The target is an SCP-2 sterol transfer family protein from Cytophagales.

Target sequence: MTFAEVDAKIKQLAAAKGGTGDIIKFKTDEGNIVIGRDGVVTNDDAESDVTIGISAKDLGKLMTGDLNPMTALMFGKIKIEGDMAVAMKLQTLF

Starting nanobody, numbered sequentially along the chain: QVQLVESGGGLVQAGGSLRLSCAASGSISSFALWGWYRQAPGKQRELVAAIMGNGETGYADSVKGRFTLSRDNAKNTVYLQMNSLKPEDTAVYYCNVHQKGKYWGQGTQVTVSS

Folding the sequences together gives this model.
């Protein structure tokens, strides 16, 4: 998936779910994707409760299931900053 | 606050085994990420093994098949069983817990002689 496709998909999922109550940021080499508390998604570099550092390419692979999250962590493809409990809520969006 | 205490390091001959323990005091979230890192002299600290809140484990390629990470939730403790040790495994090993904050242990020295 491209960054634009990932961004559109996340916007669709967050709109359907209405957010998690926390601010989740994906910080990528091609741009940011920030899921607000209410599920409104923006692309500015906003403050967040958790920041997930990942390349746009690898984020696309996570979304398609071509990359396992634990594998991504072990190979240094994901860096997580902030509240780990918030990061785990991503499972309910997918 | 969370405090982490590592134990079980020491000197061992190549091919030997050691079991590291990391005991946490304080409240540990069921969603916390536990990790074992190591740092050899002159090298960057590297993630060796991790266990996610859902129980899934992961290992660096250099230790796969030789190291096993396990967790005892009742004791707030993780263990790193290190088998078939090589001189390249010589490092200070650090326990890390990531929940709302990141917490580090003091480190325990592992030295593998040839």
């Amino acid at each position: 998936m491209t960054f634009a496709e990932v961004d559109a998909k996340i916007k669709q999922l967050a709109a359907a779910k209405g957010g998690t109550g926390d601010i989740i940021k994906f910080k990528t080499d091609e741009g940011n994707i920030v899921i607000g508390r209410d599920g409104v998604v923006t692309n500015d570099d906003a403050e967040s409760d958790v920041t997930i550092g990942i390349s746009a390419k690898d984020l696309g692979k996570l979304m398609t299931g071509d990359l396992n999250p634990m594998t991504a962590l072990m190979f240094g493809k994901i860096k997580i900053e902030g509240d780990m409990a918030v990061a785990m809520k991503l499972q309910t969006l997918f | 606050q969370v405090q982490l205490v590592e134990s079980g390091g020491g000197l061992v001959q190549a091919g030997g085994s050691l079991r590291l323990s990391c005991a946490a005091s304080g409240s540990i979230s069921s969603f916390a990420l536990w990790g074992w890192y190591r740092q050899a002299p002159g090298k960057q600290r590297e993630l060796v093994a991790a266990i996610m809140g859902n129980g899934e484990t992961g290992y660096a390629d250099s230790v796969k098949g030789r190291f096993t990470l396990s967790r005892d939730n009742a004791k707030n403790t993780v263990y790193l069983q290190m088998n078939s040790l090589k001189p390249e495994d010589t490092a200070v090993y650090y326990c890390n817990v990531h929940q709302k904050g990141k917490y580090w242990g003091q480190g325990t020295q592992v030295t593998v002689s040839s």

All structures and binding effects described here are predicted by computation rather than measured.

## Step 1: L33R and E56L

Together, L33R in CDR1 and E56L in CDR2 are expected to reduce affinity sharply. In the starting nanobody, L33 rests against target L73 and M84, and E56 against target M70. The variant has no reliable placement on the target. Burying arginine's charge among hydrophobic side chains is a likely cause, though neither substitution is tested alone.

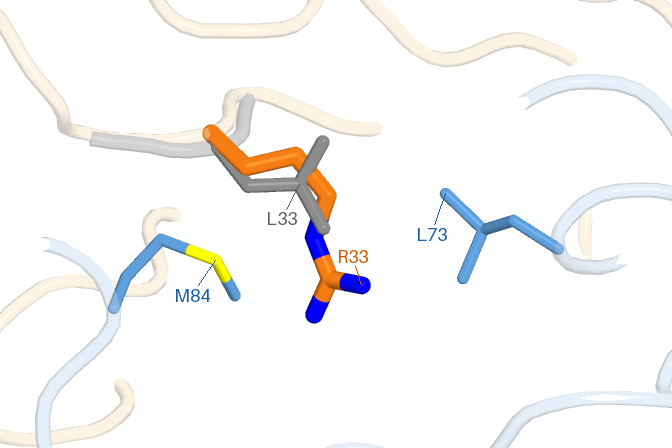
L33R overlaid on the earlier pose, with the old side chain in gray, the new one in orange, and target L73 and M84 in blue. Throughout, dashed lines are the polar contacts of just the one model drawn; the text goes by what most predictions agree on, which may be fewer bonds.

## Step 2: A50N

A50N in CDR2 makes a far poorer predicted binder than the starting design. The alanine only grazes target M70, L73 and M74, and with asparagine the binding mode becomes uncertain. These nonpolar neighbours probably offer a larger, polar amide neither room nor hydrogen-bond partners.

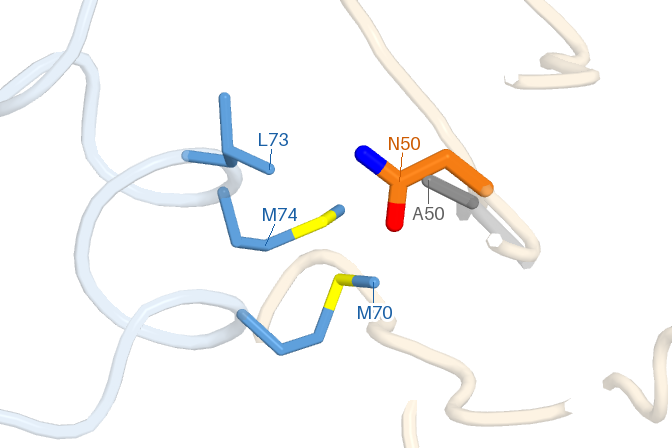
A50N beside target M70, L73 and M74.

## Step 3: L33V and A50G

Shortening two side chains with L33V and A50G is expected to reduce affinity greatly, so the starting design remains the current lead. No convincing complex emerges. Valine may fall short of target L73 and M84, which leucine reaches, while glycine removes the methyl group near target M70, L73 and M74 and may loosen the backbone. Either could be responsible.

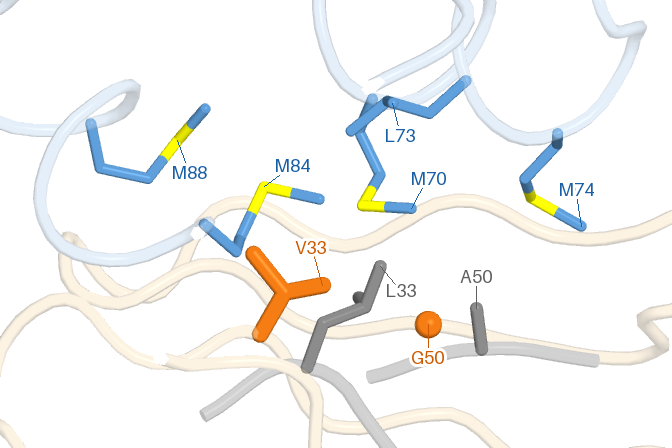
L33V and A50G with target M70, L73, M74, M84 and M88.

## Step 4: F31S and M52F

F31S in CDR1 with M52F in CDR2 gives a better predicted binder, which becomes the current lead. S31 keeps the contact with target A85 but gives up the one with M88. F52 retains methionine's partners, target M70 and M88, and adds L73 and M84, while binder N54 also settles against M88. The aromatic ring plausibly covers this hydrophobic surface more fully, but the gain belongs to the pair.

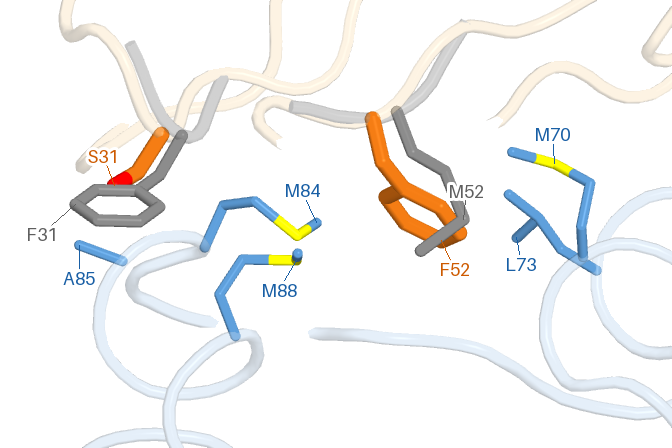
M52F and F31S with target M70, L73, M84, A85 and M88.

## Step 5: Y59L

With Y59L in CDR2, the nanobody is a much poorer predicted binder than the current lead. Y59 only brushes target M74, yet the leucine variant cannot be placed with confidence. So slight a contact does not explain the loss; the tyrosine may support the nanobody's own structure.

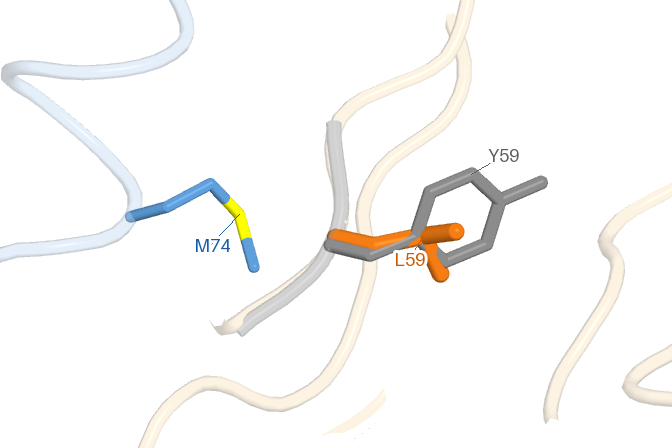
Y59L near target M74, overlaid on the earlier pose.

## Step 6: S31I and I51W

Combining S31I in CDR1 with I51W in CDR2 is expected to reduce affinity substantially. In the current lead, S31 lies against target A85 and I51 hardly reaches target M70. The variant's contacts are uncertain. A bulky tryptophan could distort CDR2 next to F52, or the branched isoleucine could fit poorly against A85.

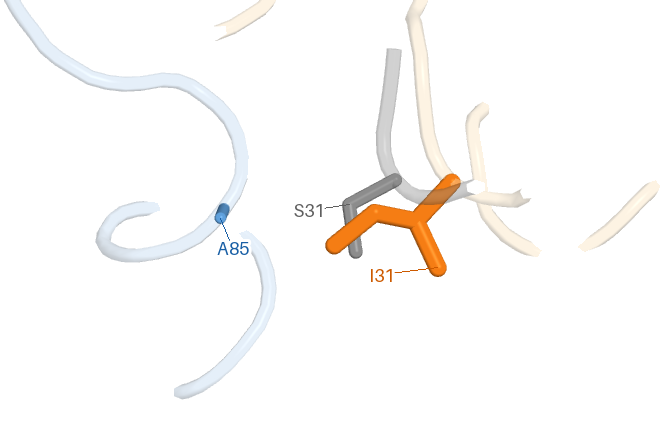
S31I beside target A85, superimposed on the earlier pose.

## Step 7: A50L and K102H

A50L in CDR2 and K102H in CDR3 yield a far poorer predicted binder, with no well-defined complex. Leucine suits the chemistry of target M70, L73 and M74, but may be too large for the space alanine occupies. Histidine, shorter than lysine and mostly neutral, is unlikely to preserve the salt bridge from K102 to target E81. The two effects cannot be separated.

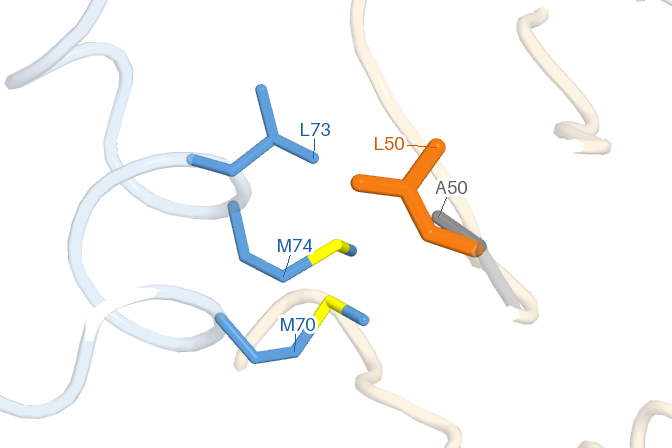
A50L among target M70, L73 and M74, overlaid on the earlier pose.

## Step 8: S31Y and A32Q

The adjacent CDR1 substitutions S31Y and A32Q are expected to reduce affinity by a wide margin. S31 contacts target A85 and A32 skims target M84, whereas the variant finds no dependable binding position. Enlarging both residues may crowd this helical stretch of the target.

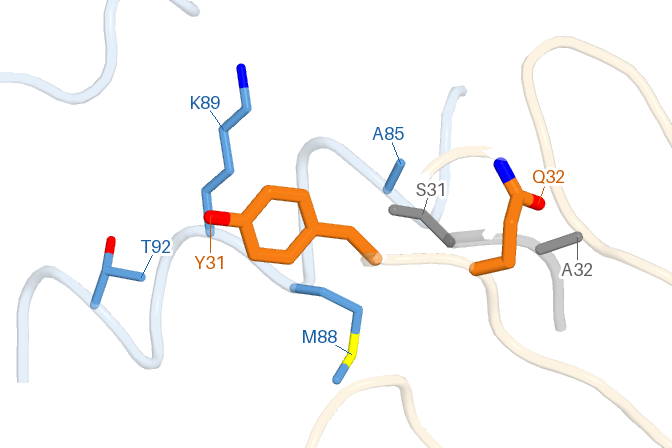
S31Y and A32Q with target A85, M88, K89 and T92.

## Step 9: G58F

G58F in CDR2 produces a much poorer predicted binder. The glycine lightly touches target M70 and M74, and adding a ring leaves the complex unresolved. Although phenylalanine often pairs well with methionine, the target may pass too close to the backbone here to admit it.

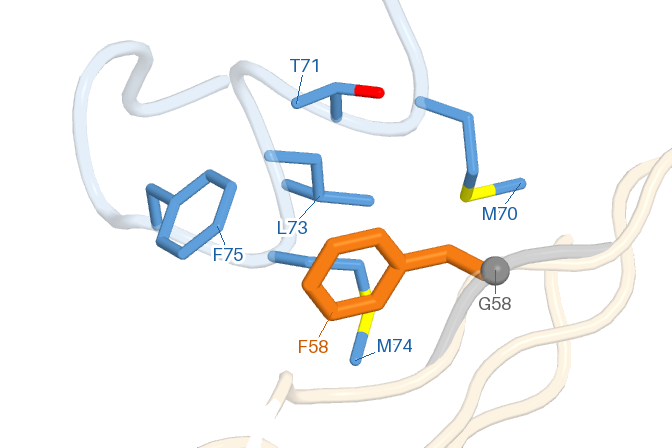
G58F on the earlier pose, with target M70, T71, L73, M74 and F75.

## Step 10: K100R

K100R in CDR3 is expected to reduce affinity steeply. The lysine lies against target D83, and the arginine forms a salt bridge with that same residue. This looks favorable, so the contacts do not account for the result. A new charge pair in a model need not mean a better design.

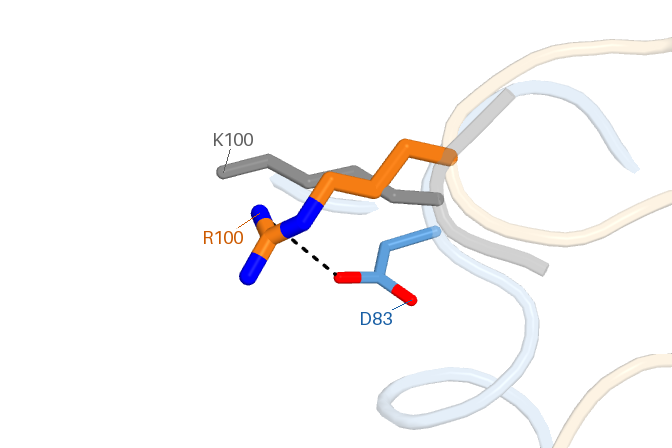
K100R beside target D83.

## Step 11: G53P

G53P in CDR2 is expected to enhance affinity, and it joins F31S and M52F in the current lead. Glycine has no consistent target contact, while proline sits against target M88. Binder F52 and N54 lose their contacts with M88, F52 gains target P69, and binder E56 loses a hydrogen bond to target N68. Proline's nonpolar ring and its stiffening of the loop may together outweigh those losses.

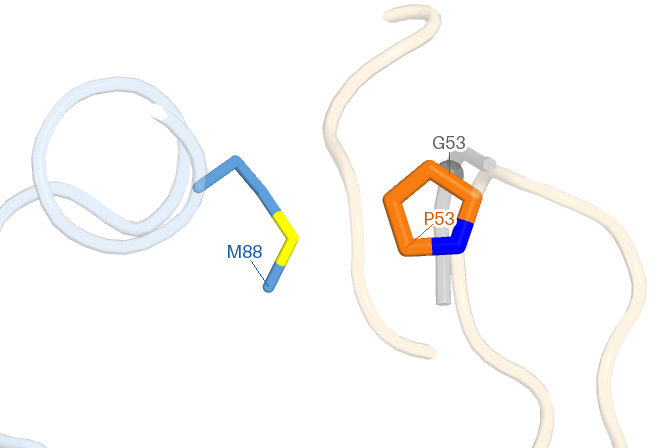
G53P beside target M88.

## Step 12: F52Y

Adding a hydroxyl group in CDR2 through F52Y makes a far poorer predicted binder than the current lead. F52 nestles against target P69, M70 and L73, but the tyrosine variant has no trustworthy binding mode. The hydroxyl probably either clashes or is buried without a polar partner.

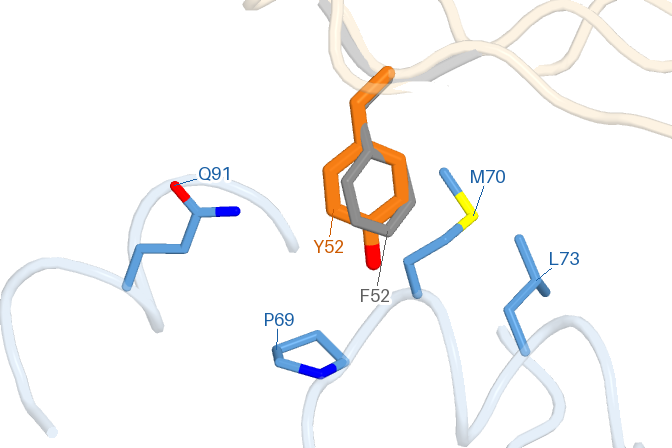
F52Y overlaid on the earlier pose, with target P69, M70, L73 and Q91.

## Step 13: H98F and K100S

In CDR3, H98F with K100S is expected to reduce affinity severely. H98 contacts target I80 and M84 and hydrogen-bonds to the backbone of target G82, while K100 lies along target D83. How the variant would sit is unclear. Phenylalanine cannot make that hydrogen bond and serine lacks lysine's reach, so both may contribute.

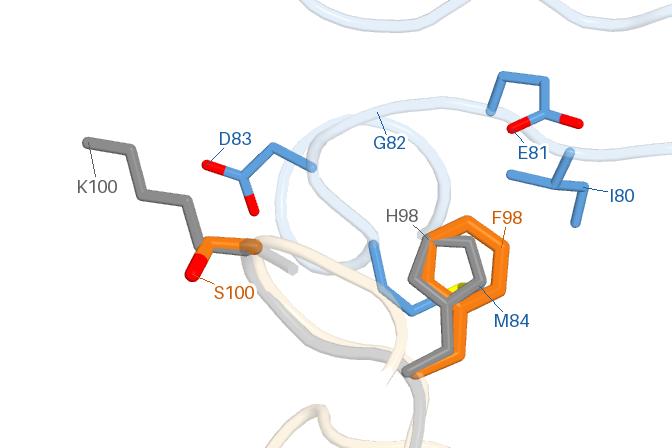
H98F and K100S on the earlier pose, with target I80, E81, G82, D83 and M84.

## Step 14: K102Y

The CDR3 substitution K102Y gives a much poorer predicted binder. In the current lead, K102 hydrogen-bonds to the backbone of target I80; with tyrosine, no clear arrangement is found. A flexible, positively charged side chain may suit this strand, next to acidic target E81, better than a rigid ring does.

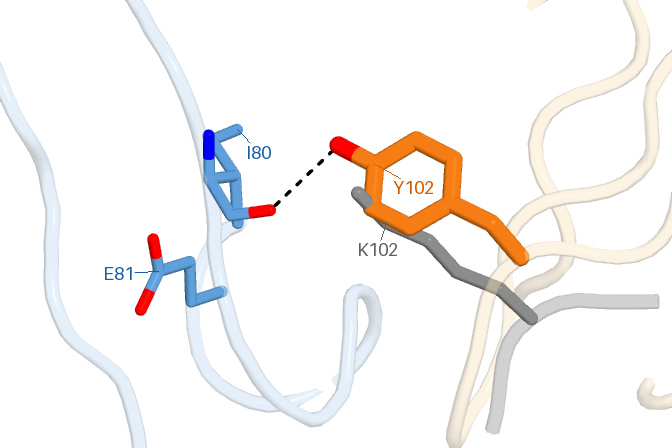
K102Y beside target I80 and E81.

## Step 15: Y59R and K102Y

Pairing Y59R in CDR2 with K102Y is expected to reduce affinity greatly. It replaces the binder residues that graze target M74 and bond to the target I80 backbone, and the resulting complex is uncertain. Because K102Y is already very damaging alone, this step shows only that Y59R does not rescue it.

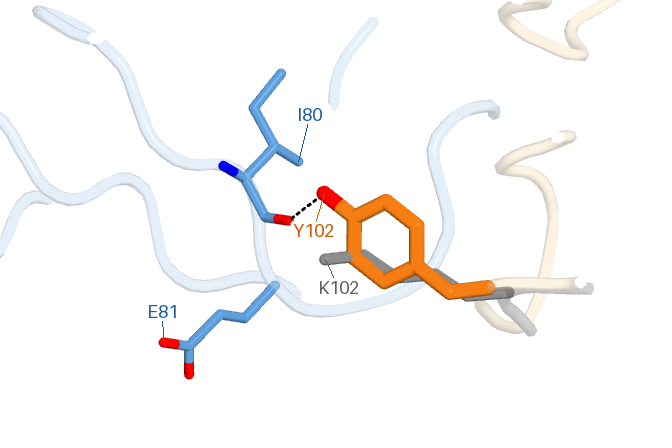
K102Y in the double variant, with target I80 and E81.

## Step 16: Y59W

Y59W keeps an aromatic ring at this CDR2 position and makes a far poorer predicted binder. Tyrosine's contact with target M74 is marginal, yet the tryptophan variant has no settled placement. As with leucine, the contacts offer little explanation. Tyrosine's particular shape or hydroxyl may matter more than hydrophobicity or aromaticity.

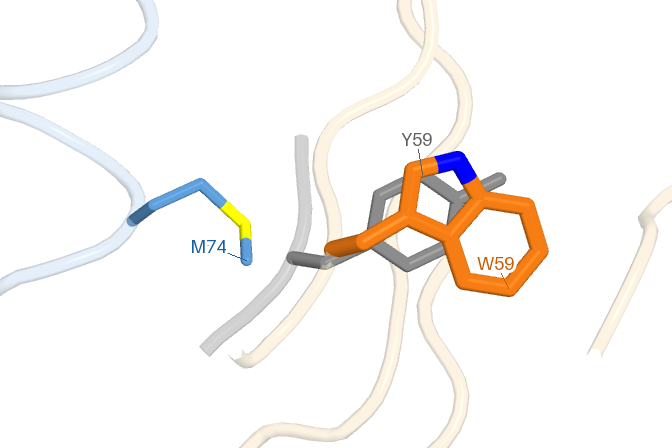
Y59W near target M74.

## Step 17: E56S

E56S in CDR2 is expected to reduce affinity, though less drastically than the other losses, and is not kept. Glutamate makes glancing contact with target N68 and M70, while serine retains only the touch on M70. The longer side chain may provide a weak polar interaction with N68.

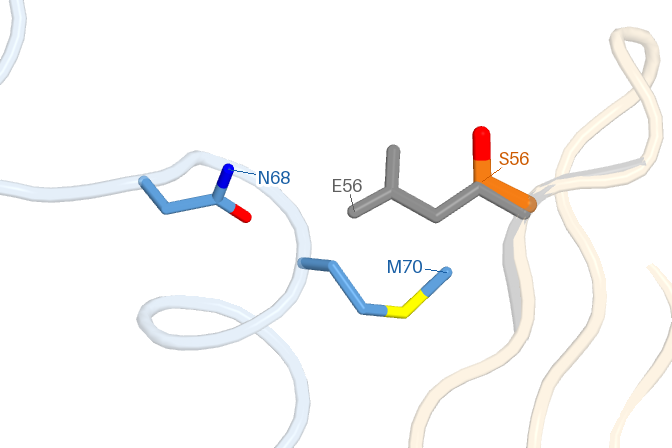
E56S with target N68 and M70.

## The final design and what the target favors

The best design carries F31S, M52F and G53P. It is a far better predicted binder than the starting nanobody, although confidence in its modelled interface is moderate.

Final sequence: QVQLVESGGGLVQAGGSLRLSCAASGSISSSALWGWYRQAPGKQRELVAAIFPNGETGYADSVKGRFTLSRDNAKNTVYLQMNSLKPEDTAVYYCNVHQKGKYWGQGTQVTVSS

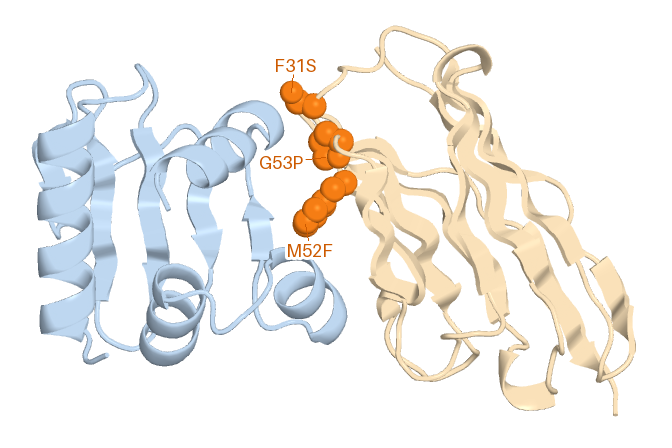
The final complex, with the target in pale blue, the binder in pale orange, and the side chains from F31S, M52F and G53P as orange spheres.

The predictions favor closely fitted nonpolar side chains over the target's methionine-rich helices. Binder F52 covers target P69, M70 and L73, binder P53 meets target M88, and binder L33 spans target L73 and M84. Small residues complete the fit, with binder A50 against target M70 and binder S31 against target A85. In the framework, L47 contacts target L73 and M74 and D61 contacts target F75, though neither position is varied.

Along the target's strand and loop from I80 to D83, the predictions favor polar CDR3 side chains. Binder H98 and K102 hydrogen-bond to the target backbone at G82 and I80 respectively, and binder K100 lies against target D83. Binder Q99 adds a backbone-to-backbone hydrogen bond with target M84.

On the binder, the substitutions tested alone argue against an amide at position 50, a hydroxyl on the ring at 52, serine at 56, an aromatic ring at 58 or 102, and arginine at 100. Changes at 32, 33, 51 and 98 fare badly too, but are tested only in pairs. Light contact does not imply spare room: the predictions favor keeping A50, G58 and Y59, even though each only grazes the target when it is tested.